User: The target is a Rap1a immunity protein domain-containing protein from Agrobacterium vitis, possibly just one domain of it, and the binder is a nanobody.

Target sequence: MRLFFFVVLTALTGTPASALTSAELLQSDQNYARGYLWGALNSYLLLVSPEANGDNEKARASRLKCLQNAKINDRIFHQAVIGYINLNPRALTEDAVGPMIRTLIEICER

Starting nanobody: QVQLVESGGGLVQAEGSLRLSCLVSGDVSLDGYLGWYRQAPGKQREFVARILPADIIVYADSVRGRFTISKDNSKKTLYLQMGSLQPEDTAVYYCRLRSRGVYWGQGTQVTVSS

A model of the two together, with the target as the first chain:
């Protein structure tokens, strides 16, 4: 008599994925954190918003130029975000994308 | 108490050079955001150069290639080496430190004559 075990796969749906917090970013593998931040930055820079038509696009183009002039790469940007979080401890409980955006602003503030 | 004191300003002819220093005193390290700003008469204070954590250096477009920002952690001093100076560089130059607080120096006058 063969006993067959049927594995029932149930997908948990309906809960949104949690964003990575700054605290979780600091405790994660450095290569993972670097890729996460670089991906988030590039997605943010590629975002096209129809509000005010052109204001976000002008700001994005200016920040792209700023990052190119400062020779920012994924390793340098990762270290800059870590530095921001270390100087702003209230950032630890925020989603890491917030401190990432503020780091971009600190690099490119005119 | 944290204090920032600029020095090295003065009168210089066009195409000349100056080196500004900013001595940081008090219980603070130079691992925060360090920068130079300037304000010409009748204008808003404007960004010149900045050092961020991870030693990222950023320059305003108008000074890139002519000015060099640096720091010496052992002397707690921020520097701005200014070369190829032009009359448009005439301003009061301020150093700024942002760590857990924001601190400004009182400024040093740079005057570039033609």
């Amino acid at each position: 008599m063969r006993l067959f075990f049927f594995v029932v796969l149930t997908a948990l749906t309906g809960t949104p994925a949690s964003a990575l917090t700054s605290a979780e970013l600091l405790q994660s593998d450095q290569n993972y954190a670097r890729g996460y931040l670089w991906g988030a930055l590039n997605s943010y820079l590629l975002l096209v918003s129809p509000e005010a038509n052109g204001d976000n696009e002008k700001a994005r183009a200016s920040r792209l130029k700023c990052l190119q002039n400062a020779k920012i790469n994924d390793r340098i940007f990762h270290q800059a975000v870590i530095g921001y979080i270390n100087l702003n401890p209230r950032a630890l409980t925020e989603d890491a994308v917030g401190p990432m955006i503020r780091t971009l602003i600190e690099i490119c503030e005119r | 108490q944290v204090q920032l004191v600029e020095s090295g300003g003065g009168l210089v002819q066009a195409e000349g050079s100056l080196r500004l220093s900013c001595l940081v005193s008090g219980d603070v390290s130079l691992d925060g955001y360090l920068g130079w700003y300037r304000q010409a008469p009748g204008k808003q204070r404007e960004f010149v150069a900045r050092i961020l954590p991870a030693d990222i250096i950023v320059y305003a477009d108008s000074v890139r290639g002519r000015f060099t920002i640096s720091k010496d952690n052992s002397k707690k001093t921020l520097y701005l080496q200014m070369g190829s100076l032009q009359p448009e560089d005439t301003a009061v130059y301020y150093c700024r430190l942002r760590s857990r607080g924001v601190y400004w120096g009182q400024g040093t006058q740079v005057t570039v004559s033609s």

What is the site like?

Model: It is mostly helical. One stretch of the target runs from Asn69 to Pro89 and includes nonpolar Ile72, Ile76 and Leu87; another runs from Glu106 to Arg110 and sets Ile107 among charged residues. Numbering is sequential along each chain, not an antibody scheme. All structures and outcomes here are model predictions, untested by experiment.

User: With the starting nanobody as the incumbent, what does Tyr33→Leu + Arg50→Asp + Pro53→Leu + Arg98→Ser do?

Model: It ranks far lower, with no reliable pose. In the incumbent, Tyr33 in CDR1 rests on the target's Leu87 and Glu106, and Pro53 in CDR2 on Gly83. Arg50 in CDR2 and Arg98 in CDR3 form salt bridges to Glu109 and Glu106, respectively. Removing both positive charges and adding a negative one beside those glutamates is plausibly costly, though no mutation is isolated.

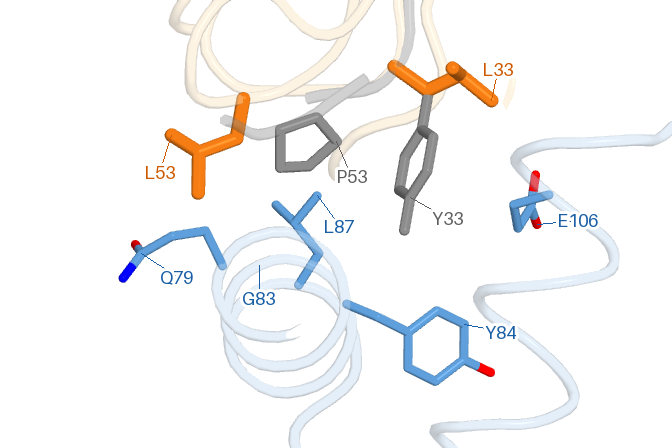
Pro53→Leu and Tyr33→Leu overlaid on the incumbent's pose near Gly83, Leu87 and Glu106, with old side chains gray, new ones orange and target residues blue. Each close-up shows one of several predicted models, with close polar atoms joined by dashes; some don't hold up in repeat predictions, and the text doesn't count them.

User: And Leu52→Tyr + Arg98→Phe?

Model: This also ranks far lower, and its placement is uncertain. The binder's Leu52, in CDR2, lies against the target's Glu106 and Ile107, where a ring may be too bulky. Phenylalanine also cannot replace Arg98's salt bridge.

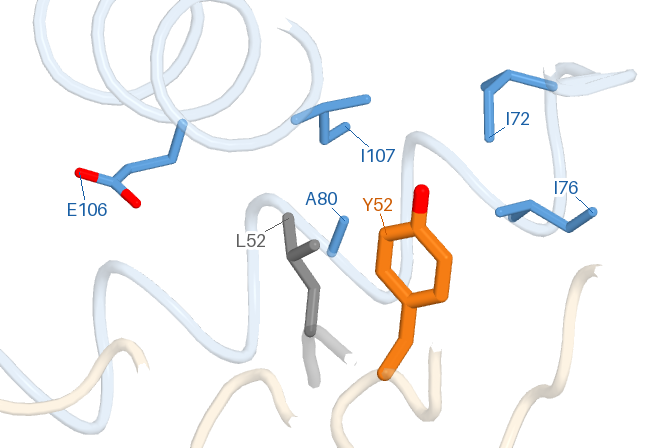
Leu52→Tyr beside the target's Glu106 and Ile107.

User: What about Gly32→Ile + Leu52→Phe?

Model: The design ranks far lower and finds no convincing pose. Gly32 in CDR1 only grazes the target's Leu87. A branched side chain there could strain the loop, or the ring at 52 could crowd Ile107.

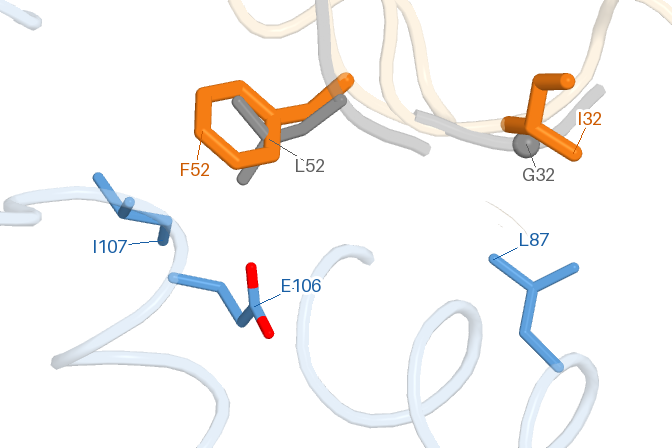
Leu52→Phe and Gly32→Ile with the target's Leu87, Glu106 and Ile107.

User: How does Leu34→Ile + Leu52→Ile + Ile56→Val + Arg100→Phe fare?

Model: It ranks higher and becomes the incumbent. In CDR3, Arg100 only brushed the target's Asn86, whereas Phe100 lies against Leu87 and Pro89, nonpolar surfaces suited to a ring. In CDR2, Ile52 keeps Ile107 but leaves Glu106, and Val56 keeps Ile76 but leaves Ile72. Position 34 in CDR1 has no lasting contact either way. The binder's Tyr33 moves from Leu87 to Tyr84 and hydrogen bonds to Ala80's backbone. The new Phe100 packing is an appealing explanation, but the mutations share the credit.

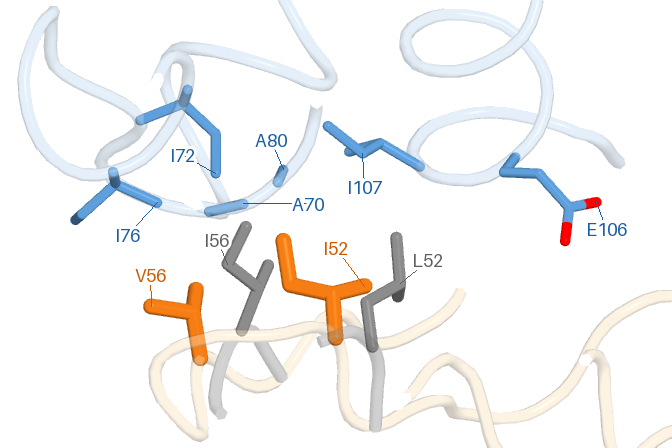
Ile56→Val and Leu52→Ile near the target's Ile72, Ile76 and Ile107.

User: From there, Arg50→Phe + Val58→Ile + Arg96→Gln + Ser99→Phe?

Model: That ranks far lower, without a dependable pose. The incumbent's Arg50 hydrogen bonds to the backbone of the target's Glu106, Ile107 and Glu109, and Arg96 in CDR3 pairs with Glu106. Both replacements remove positive charge, which may outweigh the changes at Val58 in CDR2, touching Ala70, and Ser99 in CDR3, skimming Leu87.

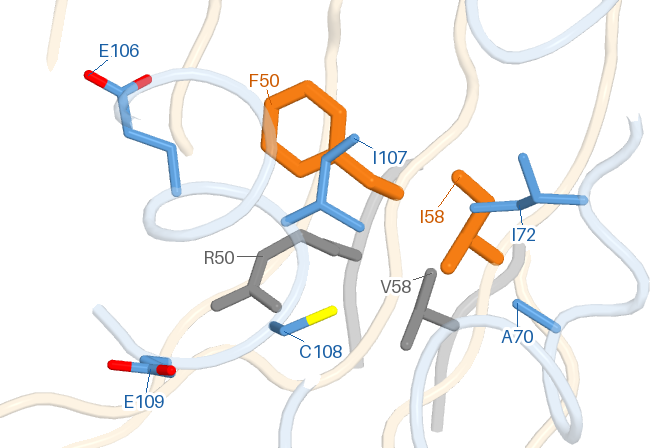
Arg50→Phe and Val58→Ile with the target's Ala70, Glu106, Ile107 and Glu109.

User: What happens with Tyr33→Ser + Phe100→Tyr?

Model: The pair ranks lower. Ser33 hydrogen bonds to the target's Glu106, but gives up the ring's packing and its bond to Ala80. Tyr100 no longer stays on Leu87 and Pro89, perhaps because its hydroxyl suits that nonpolar patch poorly.

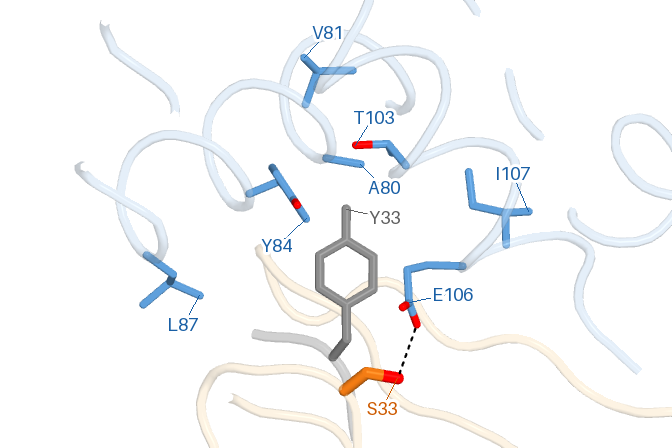
Tyr33→Ser among the target's Ala80, Tyr84 and Glu106.

User: And Gly32→Leu + Tyr33→Ala + Ala54→Asp + Ile57→Arg?

Model: It ranks far lower, and no clear pose emerges. Alanine removes Tyr33's ring, while leucine adds bulk near the target's Leu87. In CDR2, charges replace Ala54, which rests on Gln79, and Ile57, which hardly reaches Ala70. Any of these could contribute.

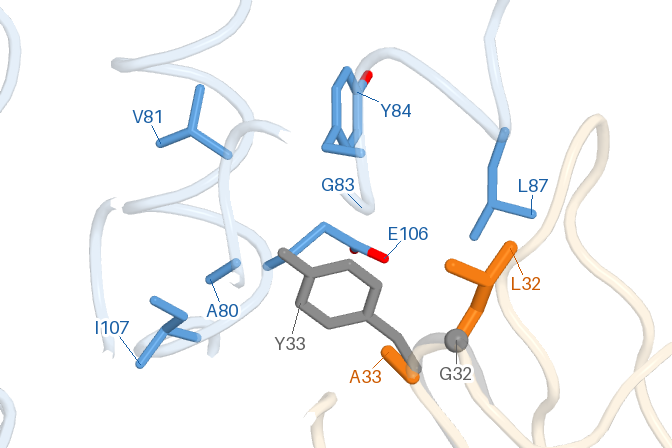
Tyr33→Ala and Gly32→Leu overlaid on the incumbent's pose near the target's Tyr84, Leu87 and Glu106.

User: What does Ser99→Tyr do alone?

Model: It ranks about level, so the incumbent stays. Tyr99 packs against the target's Leu87, which serine scarcely reached, and the binder's Phe100 gains a backbone hydrogen bond to that residue. Extra contact does not automatically improve a design.

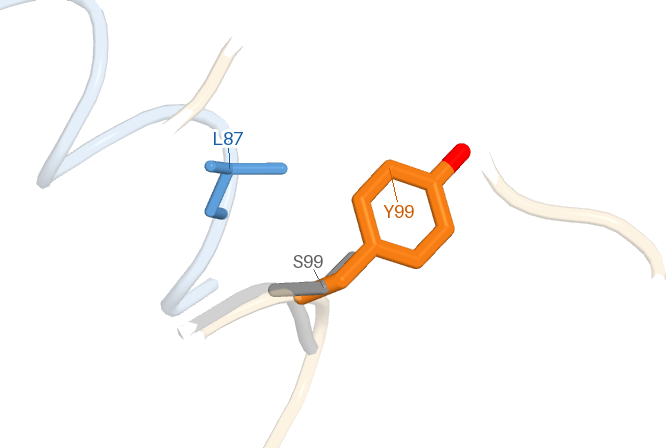
Ser99→Tyr next to the target's Leu87.

User: How about Gly32→Ile + Arg50→Tyr + Val58→Ile + Arg96→Lys?

Model: This design ranks far lower and has no trustworthy pose. Lysine preserves the charge at 96, but tyrosine is unlikely to reproduce Arg50's hydrogen bonds to the target backbone. The added bulk near Leu87 and Ala70 may matter too.

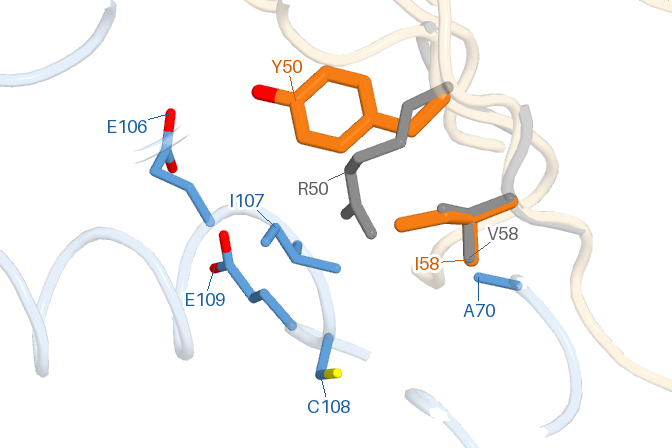
Arg50→Tyr and Val58→Ile overlaid on the incumbent's pose near the target's Ala70, Glu106 and Glu109.

User: And Val102→Asp?

Model: It ranks higher and takes over as the incumbent. Neither side chain at this CDR3 position holds a contact with the target, yet the pose shifts. The binder's Arg50 gains a salt bridge to Glu106, Ile52 regains Glu106, and Tyr33 returns to Leu87, leaving Ala80 and Tyr84. The effect seems indirect, possibly through the loop's shape.

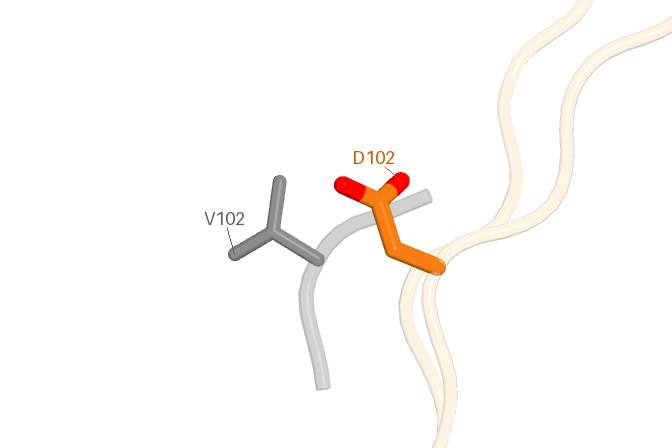
Val102→Asp, with no target residue close enough to draw.

User: What comes of Gly32→Tyr + Tyr33→Phe + Arg98→Lys + Phe100→Arg?

Model: It ranks far lower. Tyr32 gains packing on the target's Gly83, Tyr84 and Leu87, and Lys98 keeps the Glu106 salt bridge. However, the pose moves: Phe33 trades Leu87 for Ile107, Arg100 gives up the packing on Leu87 and Pro89, and Arg50 loses its salt bridge. The gains apparently fail to offset those losses.

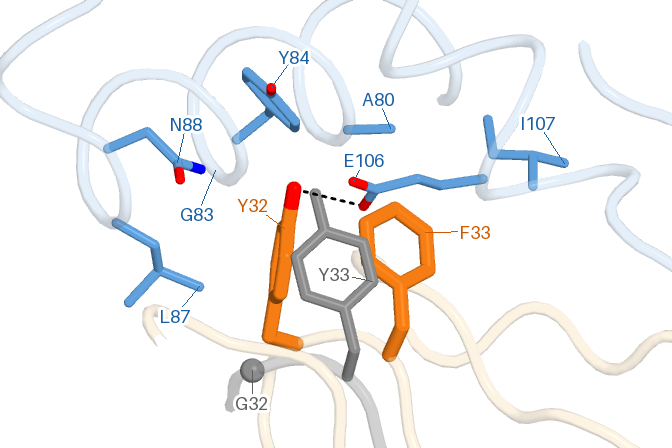
Gly32→Tyr and Tyr33→Phe with the target's Gly83, Tyr84, Leu87 and Ile107.

User: And Asp31→Arg + Pro53→Val?

Model: The pair ranks far lower, with its docking unresolved. Asp31 in CDR1 has no stable contact, while Pro53 sits against the target's Gly83. Either the charge reversal or the loss of proline could be responsible.

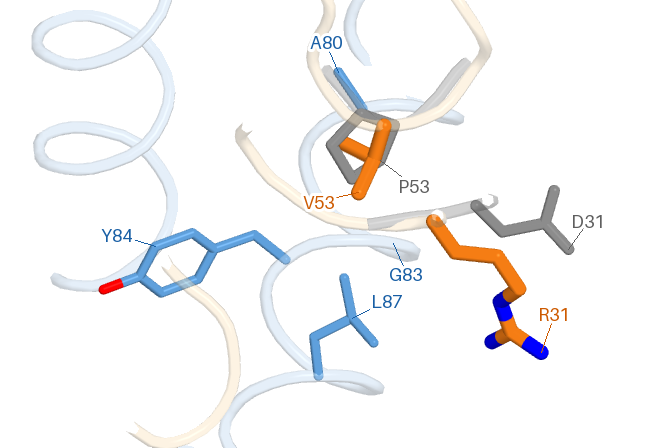
Pro53→Val and Asp31→Arg near the target's Gly83 and Leu87.

User: What about Pro53→Gln by itself?

Model: That alone ranks far lower and leaves no reliable pose. The target's Gly83 has no side chain, so a compact proline can approach its helix closely. Proline may also hold CDR2 in shape. Either role would fit the results of the designs carrying leucine or valine here.

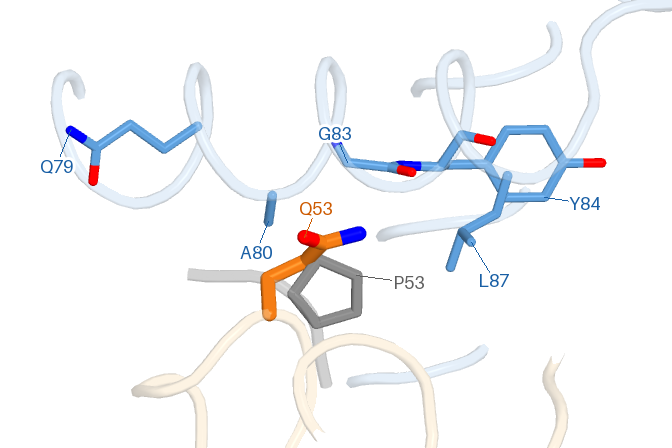
Pro53→Gln overlaid on the incumbent's pose near the target's Gln79, Ala80 and Gly83.

User: How does Asp55→Asn + Ser99→Tyr do?

Model: It ranks higher, making it the new incumbent. Tyr99 again settles against the target's Leu87, while position 55 in CDR2 loses a negative charge and makes no persistent contact before or after. Ser99→Tyr alone was neutral on an earlier incumbent, so the gain could come from Asn55, the combination, or the background now containing Asp102.

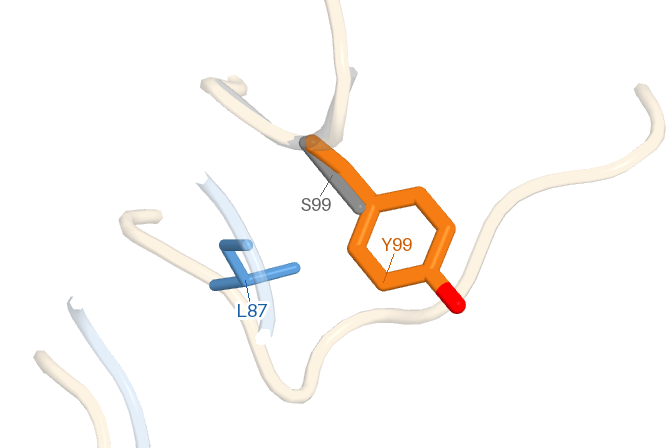
Ser99→Tyr beside the target's Leu87.

User: And Tyr33→Ile?

Model: It ranks far lower. Tyrosine spans the target's Leu87 and Glu106, whereas isoleucine reaches only Glu106. Being hydrophobic is apparently not enough here.

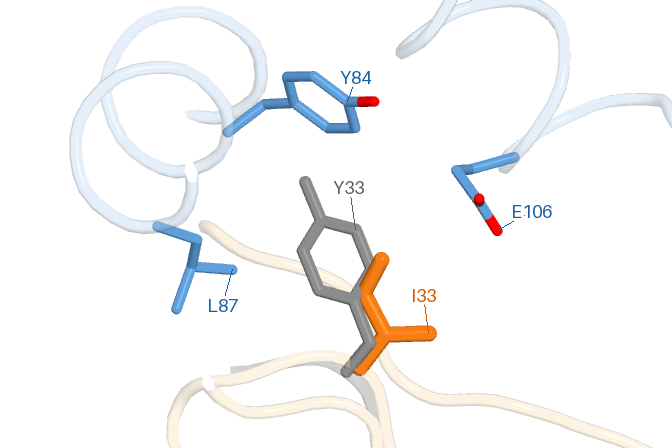
Tyr33→Ile with the target's Tyr84, Leu87 and Glu106.

User: What about Tyr33→Leu?

Model: Leucine ranks far lower too, this time without a credible pose. These single mutations suggest that tyrosine's length and flat ring matter for spanning the site.

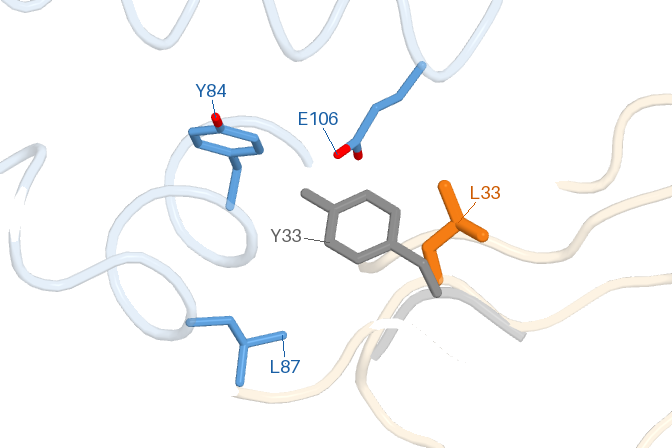
Tyr33→Leu near the target's Tyr84, Leu87 and Glu106.

User: And Asp31→Glu?

Model: The ranking is essentially unchanged, and the incumbent stands. Both side chains only skim the target's Leu87 and carry the same charge, so little differs at the interface.

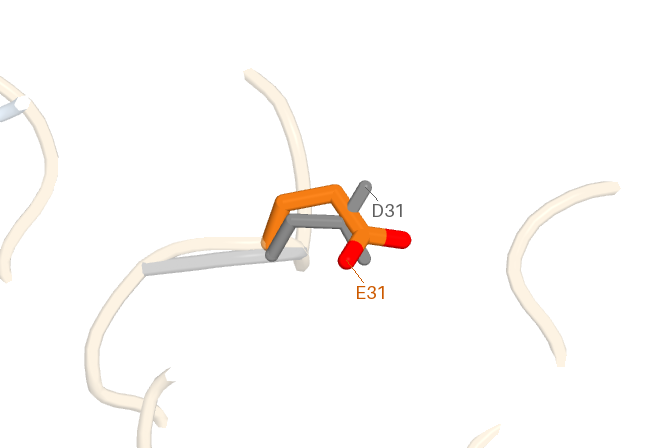
Asp31→Glu, with no target residue near enough to show.

User: What does Tyr33→Trp + Arg50→Tyr give?

Model: A design that ranks far lower and cannot be placed with confidence. Tyr50 forfeits arginine's salt bridge to the target's Glu106, and tryptophan may be oversized between Leu87 and Glu106. The two effects cannot be separated.

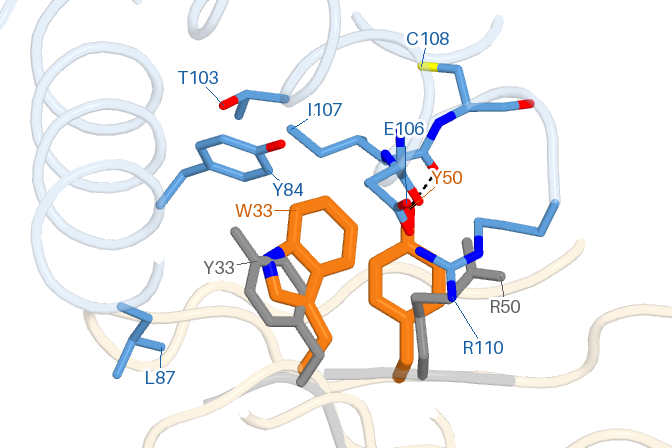
Tyr33→Trp and Arg50→Tyr around the target's Leu87, Glu106 and Ile107.

User: And Ile52→Leu + Arg98→Tyr?

Model: It ranks far lower. Leu52 keeps the target's Ile107 but loses Glu106. Tyr98 abandons the Glu106 salt bridge to pack on Tyr84 and Asn88, hydrogen bonding to the latter. Since leucine served at 52 in the starting design, the lost bridge is the likelier cause, though unproven.

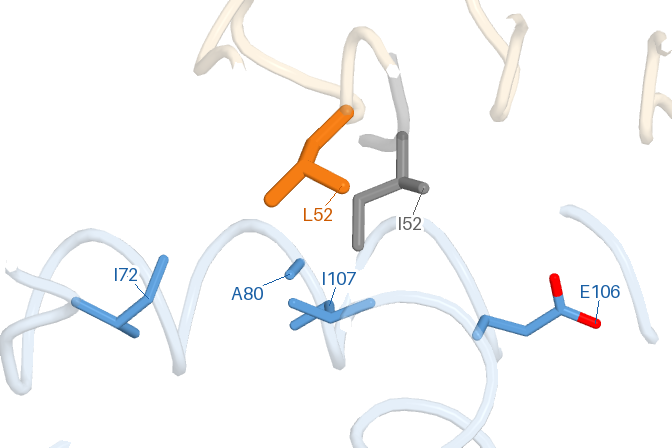
Ile52→Leu near the target's Glu106 and Ile107.

User: Which design is best overall?

Model: The incumbent carrying Leu34→Ile + Leu52→Ile + Asp55→Asn + Ile56→Val + Ser99→Tyr + Phe100 in place of Arg100 + Val102→Asp. It ranks far higher than the start, and its interface is predicted with confidence.

Its sequence: QVQLVESGGGLVQAEGSLRLSCLVSGDVSLDGYIGWYRQAPGKQREFVARIIPANVIVYADSVRGRFTISKDNSKKTLYLQMGSLQPEDTAVYYCRLRYFGDYWGQGTQVTVSS

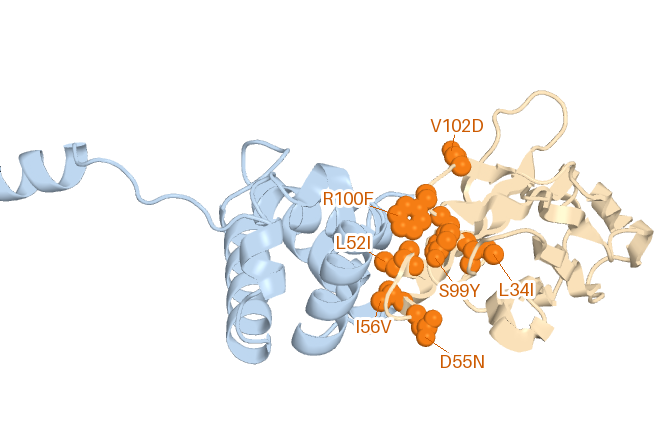
The whole final complex, with the target pale blue, the binder pale orange and side chains that differ from the start as orange spheres.

User: So what does this target want from a binder?

Model: The predictions favor positive charge around the target's Glu106, supplied by the binder's Arg50 and Arg98, with Tyr33 spanning Glu106 and Leu87. They favor aromatic packing from Tyr99 on Leu87 and Phe100 on Leu87 and Pro89, although neither is shown to help alone. In CDR2, they favor compact nonpolar side chains: Pro53 on Gly83, Ala54 on Gln79 and Ala80, Ile52 and Val58 on Ile107, and Val56 on Ile72. Framework Phe47 and Arg64 add packing on Arg110 and Asn69, and Asp102 appears to help from outside the interface.

The clearest things to avoid are aliphatic replacements for Tyr33 and glutamine in place of Pro53. Designs that remove the charge at 50 or 98, put a ring at 52 or enlarge Gly32 also rank far lower, though that evidence comes only from combined mutations.